# Tuning a minibinder against a gamma-glutamylcyclotransferase

The target is a gamma-glutamylcyclotransferase from Bacteroidota, possibly one domain of the full protein: MTEEEKELLQTYKPEKSLIIYGSLAPNKPNHAVVEHIKGEWKKGIVRGKLENVGWGAALGYLGFKHCRKKDQQKISMFALISDELVSNWQMLDEFEGDEYRRILAKYELDTGEIGVGYIYAINEEKA

The starting design is a helical minibinder of 84 residues: VVLSKEAKAKLEELMKIAEEAVEKYDSQEDLRNAHESLRRQIFEFFKNKGPEAREERKAFRKELLDEFIDLVIEKQRRLKEEQQ

Computed backbone of the complex, before any changes:
């Protein structure tokens, strides 16, 4: 674990923030999976890139990946901020599957507030 | 991993739904929505099974969803050939 990651964990409590850019979002097909989690839903962006996932490329699935600053895109997302996430990470990992890996990411809310949370990104080890 | 009798029956049911969806839908968006629906149905079937069913769920999920992807790829190949 890097010193930067240690500082982020101490400052932001990312285990209480889920960054959602796909089908779990409000008004998306699988939102019901997270509806029971009490919390706040806030809009914002995460910086990175969306790439075709190999396993799901035939279906047009895109997955998040960190990249160099010059290659970053602003990706619209919802942050689910909730104390209940700590008891739900295992369920979320099982729903998303080995096709994704849960990693840390910094986000910016529409209010300008900066946060750190977890995002389900491309699991490149699955290729 | 050996699927229980109940899980085998459910897999057969969902496999038929997967085959019907691939037959019915041509667009990538519709096929992606069908894939998402299958993921949700797996989740619903296993959500009350407890931790001892974790490996069964993983095997079930792999068998169903890998087959759906294979069917989609084959359909896309056929459609491309029909345009030639």
């Amino acid at each position: 674990m890097t010193e930067e990651e240690k500082e982020l964990l101490q400052t932001y409590k990312p285990e209480k923030s889920l960054i959602i850019y796909g089908s779990l979002a409000p008004n998306k097909p699988n939102h019901a999976v997270v509806e029971h989690i009490k919390g706040e839903w806030k809009k914002g962006i995460v910086r990175g890139k969306l790439e075709n996932v190999g396993w799901g490329a035939a279906l047009g699935y895109l997955g998040f990946k960190h990249c160099r600053k010059k290659d970053q895109q602003k990706i619209s997302m919802f942050a689910l901020i909730s104390d209940e996430l700590v008891s739900n990470w295992q369920m979320l990992d099982e729903f998303e599957g080995d096709e994704y890996r849960r990693i840390l990411a910094k986000y910016e809310l529409d209010t300008g507030e900066i946060g750190v949370g977890y995002i389900y990104a491309i699991n490149e080890e699955k290729a | 991993v050996v699927l229980s009798k109940e899980a085998k029956a459910k897999l057969e049911e969902l496999m038929k739904i997967a085959e019907e969806a691939v037959e019915k839908y041509d667009s990538q968006e519709d096929l992606r929505n069908a894939h998402e629906s299958l993921r949700r149905q797996i989740f619903e079937f296993f959500k009350n099974k407890g931790p001892e069913a974790r490996e069964e769920r993983k095997a079930f999920r792999k068998e169903l969803l890998d087959e759906f992807i294979d069917l989609v790829i084959e359909k896309q190949r056929r459609l491309k050939e029909e345009q030639q």

The site on the target has a loop region around L59, including G60 and Y61, and a greasy patch formed by V33, M91 and F95. Beside that patch run the acidic E94, E96 and E99, while S23, P29 and N30 offer hydrogen-bonding groups. The binder covers this surface with its second and third helices.

All the structures here are models, and every effect on binding is a computational judgment of the predicted interface, never a measurement. Each step makes one replacement in the reference, meaning the best design so far, and is compared with it.

## 1. V72L

V72L is predicted to bind more weakly than the starting design. In the binder's third helix, V72 rests against the target's L59. With leucine there, the complex has no reliable modelled arrangement, so the new contacts cannot be read. The extra carbon may crowd a snug fit, but that is a guess. Valine stays.

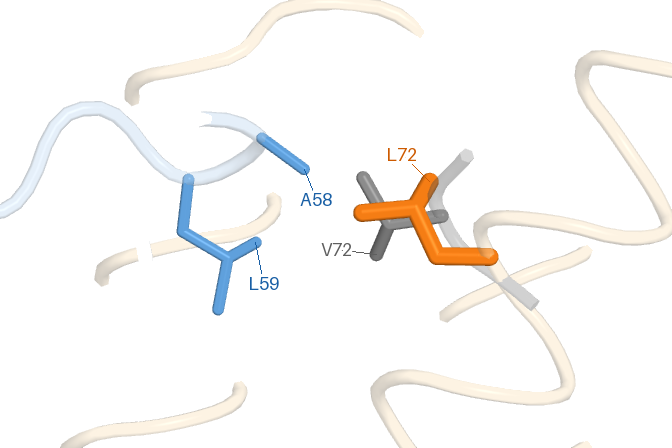
V72L beside the target's A58 and L59, with the old side chain in gray, the new one in orange and target residues in blue. In every panel, a dashed line is a polar contact in that particular model; the text follows the consensus of the predictions, so the two can differ.

## 2. F43I

F43I underperforms in silico. From the second helix, the binder's F43 lies on the patch made by the target's V33, M91 and F95. The isoleucine variant cannot be placed on the target with confidence. A smaller, branched side chain plausibly covers this surface less well than a flat ring, and the replacement is dropped.

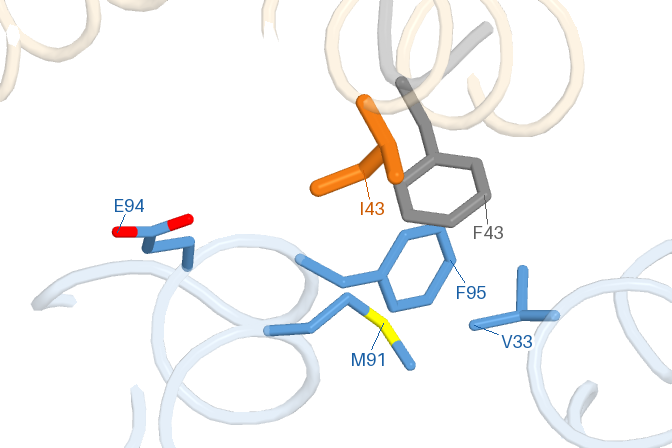
F43I with the target's V33, M91, E94 and F95.

## 3. F43W

F43W is expected to be a stronger binder. Tryptophan meets the same target residues as phenylalanine, V33, M91 and F95, and the binder's R54 gains packing against the target's E94. Taken with the isoleucine result, this suggests that the patch rewards a broad aromatic face, which can bury more greasy surface. The W43 design becomes the reference.

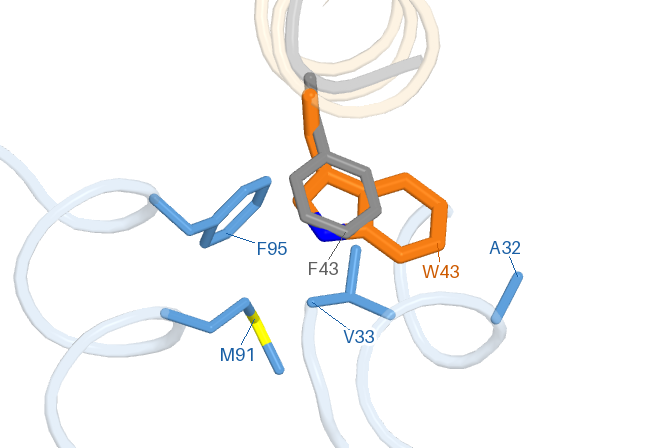
F43W among the target's A32, V33, M91 and F95.

## 4. R39I

R39I brings a predicted loss. In the second helix, the binder's R39 does two jobs, leaning on the target's F95 and forming a salt bridge with its E96. Isoleucine keeps the F95 contact but has no charge to offer. The missing salt bridge is the likely cost, and arginine remains.

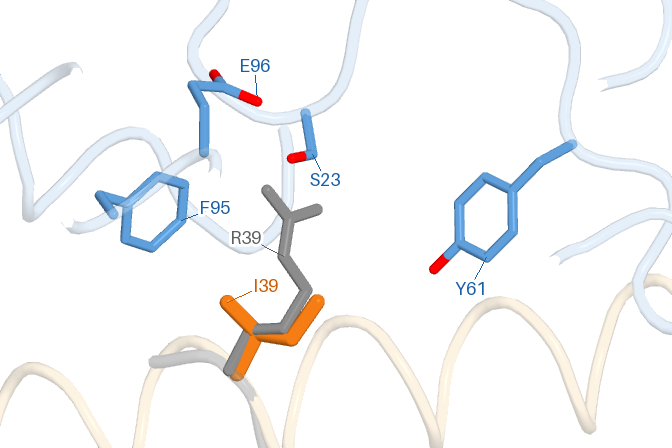
R39I near the target's S23, Y61, F95 and E96.

## 5. L31I

L31I ranks lower than the reference. Either side chain at this second-helix position only grazes the target's L59. The differences appear elsewhere: the binder's Q28 no longer rests on the target's G60, and its F68 comes away from L59. Isoleucine branches close to the backbone and may nudge its neighbours out of place. Leucine is retained.

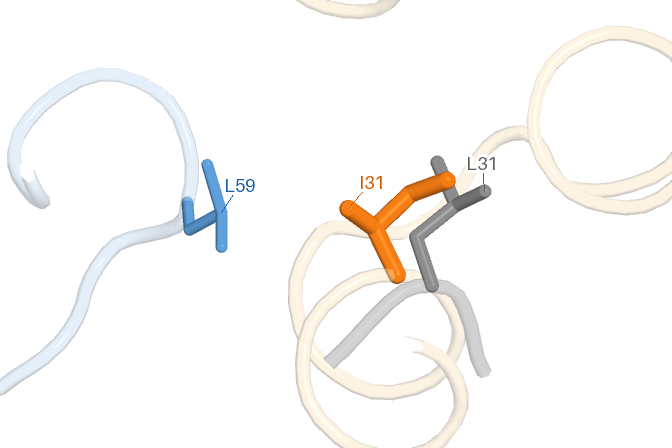
L31I next to the target's L59.

## 6. Q28N

Q28N is expected to be a weaker binder. Q28, in the binder's second helix, hydrogen bonds to the backbone of the target's A58 and lies against L59 and G60. Asparagine has the same amide on a shorter arm and keeps only the L59 contact.

The binder's L31 and H35 pick up packing on the target's L59 and W55, respectively, but this apparently does not make up for the lost reach. Glutamine stays.

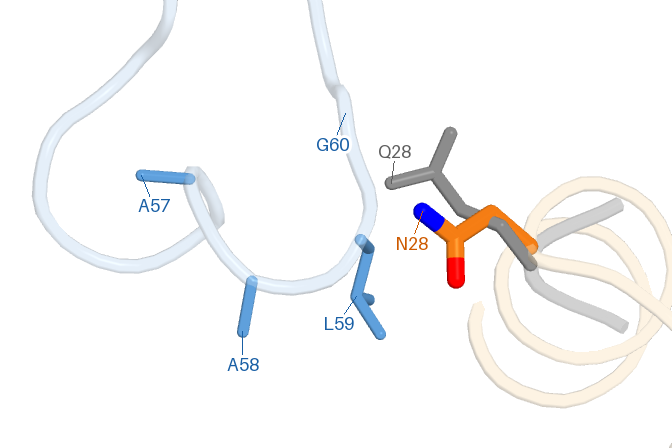
Q28N alongside the target's A57, A58, L59 and G60.

## 7. R57H

R57H outperforms the reference in silico. In the third helix, the binder's R57 packs against the target's E94 and forms a salt bridge with it, whereas histidine just brushes that glutamate.

The contacts do not explain a gain. Since the binder's R54 also pairs with E94, a second arginine may simply be unnecessary. The new reference carries H57 along with W43.

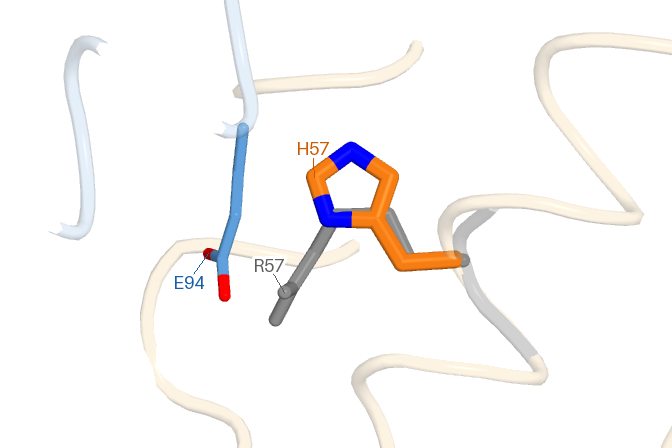
R57H beside the target's E94.

## 8. I73K

I73K gives a predicted gain. The binder's I73, in the third helix, hardly reaches the target's A58, while lysine settles against it. Its long carbon chain can supply packing and still leave the charged tip in water, which may suit the rim of an interface.

The binder's D66 also ends up near the target's E99, a pairing of like charges that is evidently tolerated. K73 joins W43 and H57 in the reference.

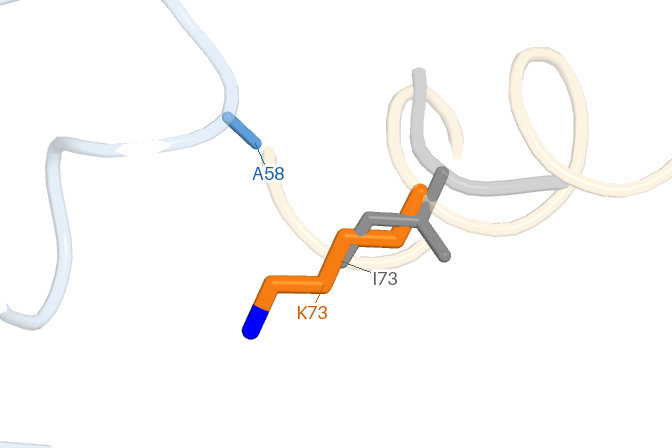
I73K next to the target's A58.

## 9. R32N

R32N is predicted to bind more weakly. From the second helix, the binder's R32 hydrogen bonds to the backbone of the target's L59 and lies along both L59 and Y61. Asparagine packs against Y61 and hydrogen bonds to it, but lets go of L59.

The binder's Q28 also loses the target's G60, and its K73 loses A58, although the close approach of like charges disappears too. A long side chain seems to help hold this whole region against the binder, and R32 is kept.

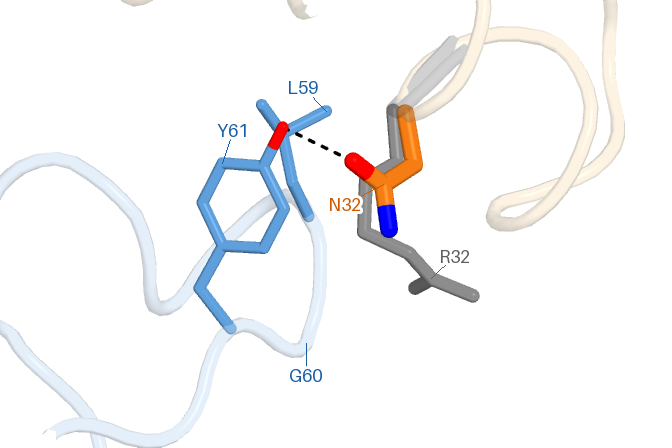
R32N with the target's L59, G60 and Y61.

## 10. R54L

R54L ranks lower. In the reference, R54 of the binder's third helix rests on the target's Q90 and E94 and makes a salt bridge with E94. Leucine preserves only the packing on E94. With histidine at binder position 57, this removes the remaining salt bridge to that glutamate, which probably accounts for the loss. Arginine stays.

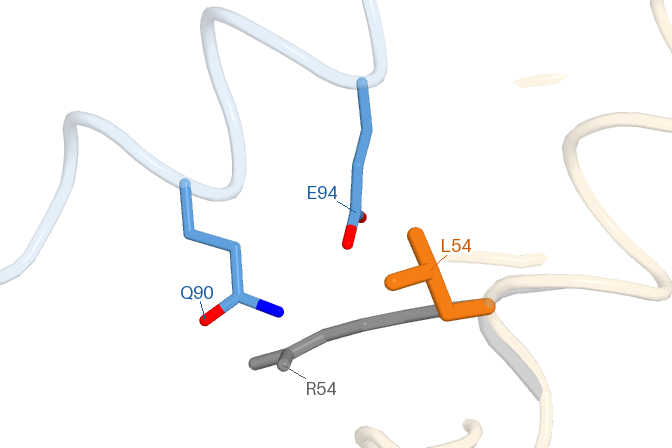
R54L near the target's Q90 and E94.

## 11. R61K

R61K underperforms in silico. The binder's R61, in the third helix, hydrogen bonds to the backbone of the target's F95 and E96 and forms a salt bridge with E99. Lysine bonds to the backbone of E94 and F95 instead and misses E99.

The binder's R39 gains a bond to the F95 backbone, and its D66 is no longer close to E99, yet neither rescues the design. Positive charge alone seems insufficient, perhaps because arginine's forked tip can engage several partners at once. The reference is unchanged.

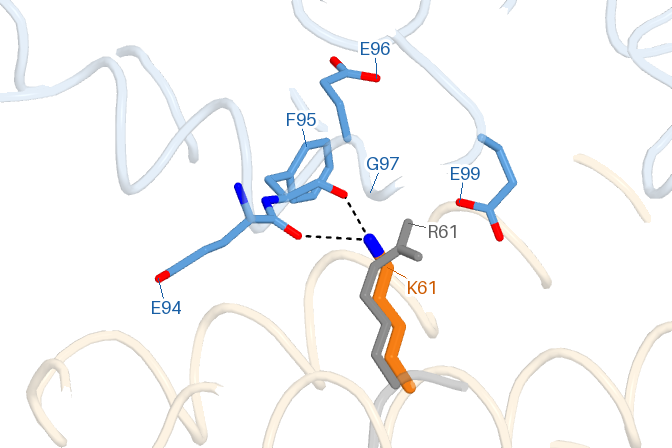
R61K against the target's E94, F95, E96, G97 and E99.

## 12. L31F

L31F ranks about level with the reference. Like leucine, phenylalanine makes only glancing contact with the target's L59, so the ring adds little to the interface. The binder's F68 loses its packing on L59, as it did with L31I, which suggests that this loss alone does not explain the isoleucine result. L31 remains.

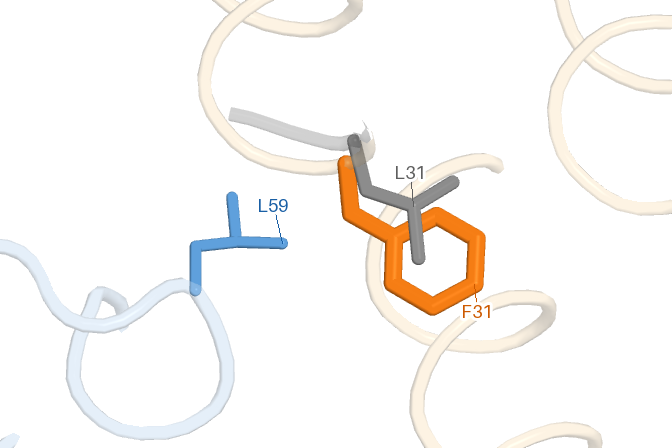
L31F beside the target's L59.

## 13. R61I

R61I produces a large predicted loss. Isoleucine makes no lasting contact with the target, giving up arginine's backbone bonds to F95 and E96 and its salt bridge to E99.

The neighbours shift as well. The binder's R54 loses its packing on the target's Q90 and its salt bridge to E94, bonding to the E94 backbone instead. Its R39 gains a bond to the F95 backbone, and its I69 meets the target's W55. A short, greasy side chain appears badly matched to this polar stretch, and the replacement is set aside.

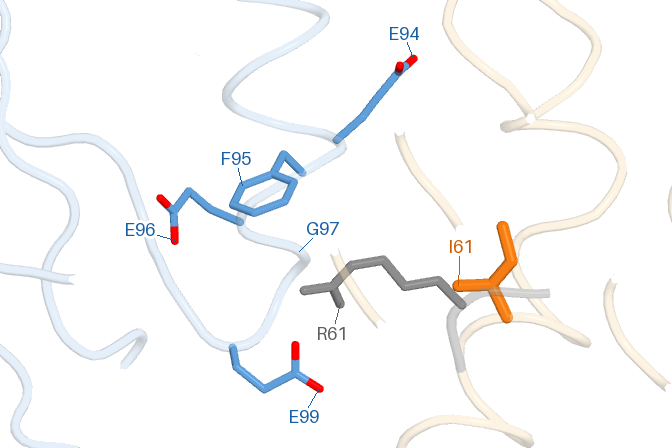
R61I with the target's E94, F95, E96, G97 and E99.

## 14. R61M

R61M is expected to be a weaker binder. Methionine is long and flexible enough to skim the target's E94, F95 and G97, but it reproduces neither arginine's hydrogen bonds nor its salt bridge. The drop is smaller than with isoleucine, possibly because the surrounding contacts survive. The binder keeps R61.

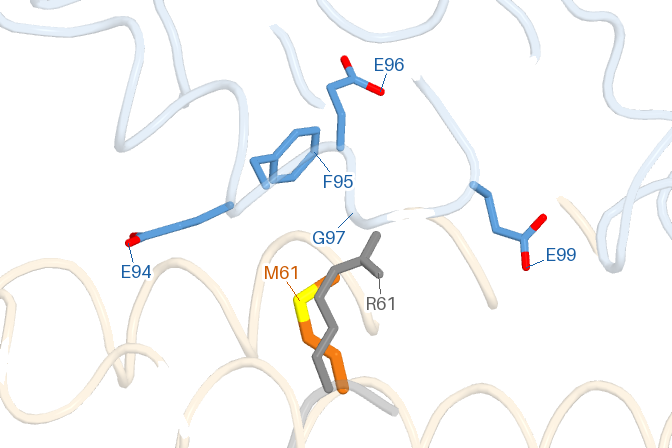
R61M near the target's E94, F95, E96, G97 and E99.

## 15. E81A

E81A makes no appreciable difference to predicted binding. This position lies near the end of the binder's third helix, where neither glutamate nor alanine has a persistent contact with the target. Removing a charge away from the interface would be expected to matter little, and the reference retains E81.

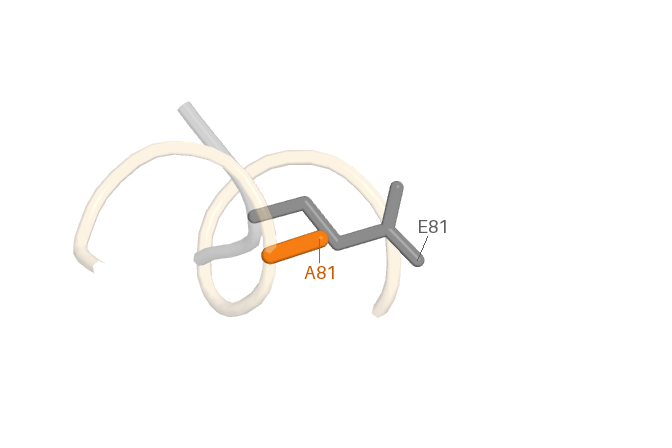
E81A, with no target residue close enough to be drawn.

## 16. F68Y

F68Y performs about the same in silico. Both rings pack against the target's L59 from the binder's third helix, and tyrosine's hydroxyl finds no new partner on the target. The binder's H35 loses its contact with the target's W55, at no evident cost. With nothing gained, F68 stays.

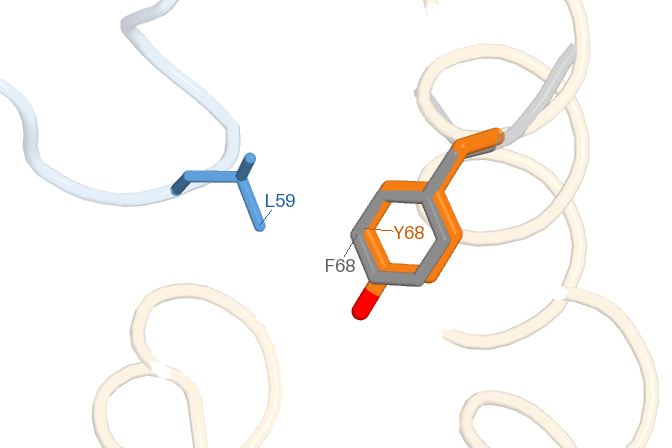
F68Y next to the target's L59.

## 17. R39Y

R39Y is predicted to bind far more weakly. Tyrosine keeps the packing on the target's F95 and adds hydrogen bonds to the backbone of F95 and E96, but it forfeits the E96 salt bridge. One helical turn away, the binder's E36 loses its hydrogen bonds to the target's S23 and N30.

Both replacements at position 39 remove the salt bridge. The bulky ring also seems to disturb the polar network next door, which could explain why it fares worse than isoleucine. R39 is retained.

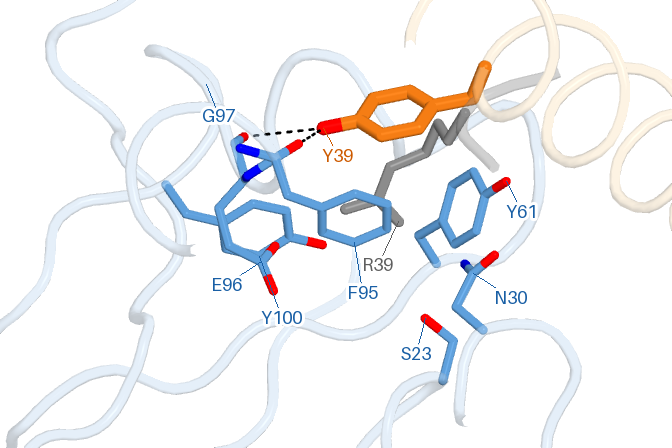
R39Y among the target's S23, N30, Y61, F95, E96, G97 and Y100.

## 18. R61Y

R61Y ranks far lower than the reference. Tyrosine at this binder position preserves hydrogen bonds to the backbone of the target's F95 and E96 and adds packing on G97, but makes no salt bridge to E99.

Every replacement of R61 loses that bridge, making it a plausible shared cause. The contacts do not explain why tyrosine does worse than methionine, which lacks the backbone bonds as well. Arginine stays.

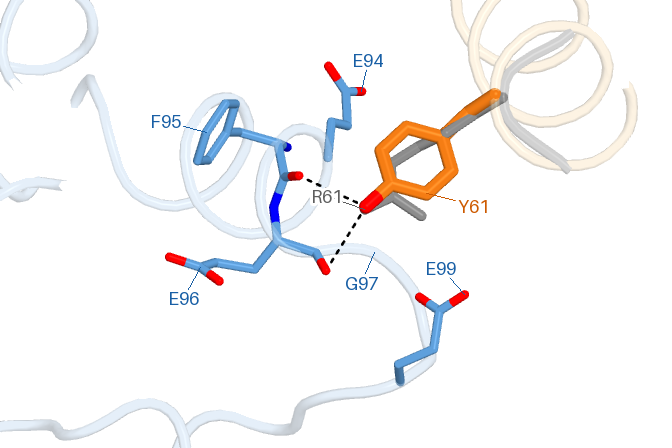
R61Y alongside the target's E94, F95, E96, G97 and E99.

## The final design

The best design is the reference from step 8, carrying F43W, R57H and I73K: VVLSKEAKAKLEELMKIAEEAVEKYDSQEDLRNAHESLRRQIWEFFKNKGPEAREEHKAFRKELLDEFIDLVKEKQRRLKEEQQ

It ranks far higher than the starting design, and its interface is predicted with confidence.

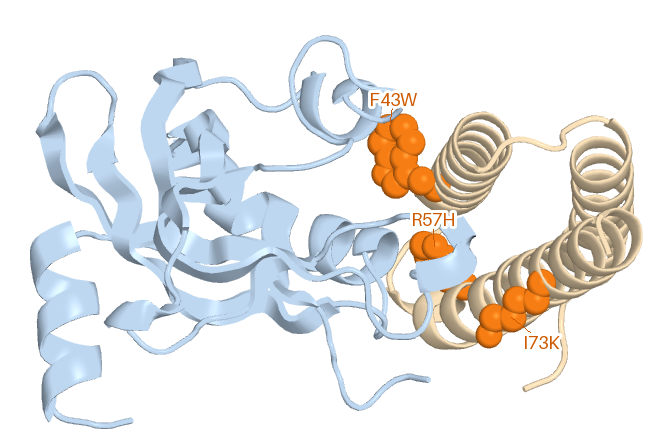
The whole final complex, with the target in pale blue, the binder in pale orange and the side chains that differ from the start as orange spheres.

## What this target wants

The predictions favor a large aromatic side chain at binder position 43, ideally tryptophan among those tried, which in the final model covers the target's A32, V33, M91 and F95. Along the acidic stretch beside it, they favor arginines at binder positions 39, 54 and 61, paired with the target's E96, E94 and E99, respectively. Position 57 does better with histidine, so not every salt bridge is worth keeping.

Around the target's L59, the models prefer the long reach of the binder's Q28 and R32 to the target backbone, a compact valine at 72 and a lysine at 73 resting on the target's A58. Binder position 68 accepts phenylalanine or tyrosine, and 31 accepts leucine or phenylalanine. The binder's H35, E36, R40, I69 and Q76 also contribute contacts, though none is replaced here.

The changes to avoid, on these predictions, are shortening the polar side chains at 28 and 32, putting isoleucine at 31 or 43, enlarging V72 to leucine, and trading away the arginines at 39, 54 and 61. At 61, even lysine falls short.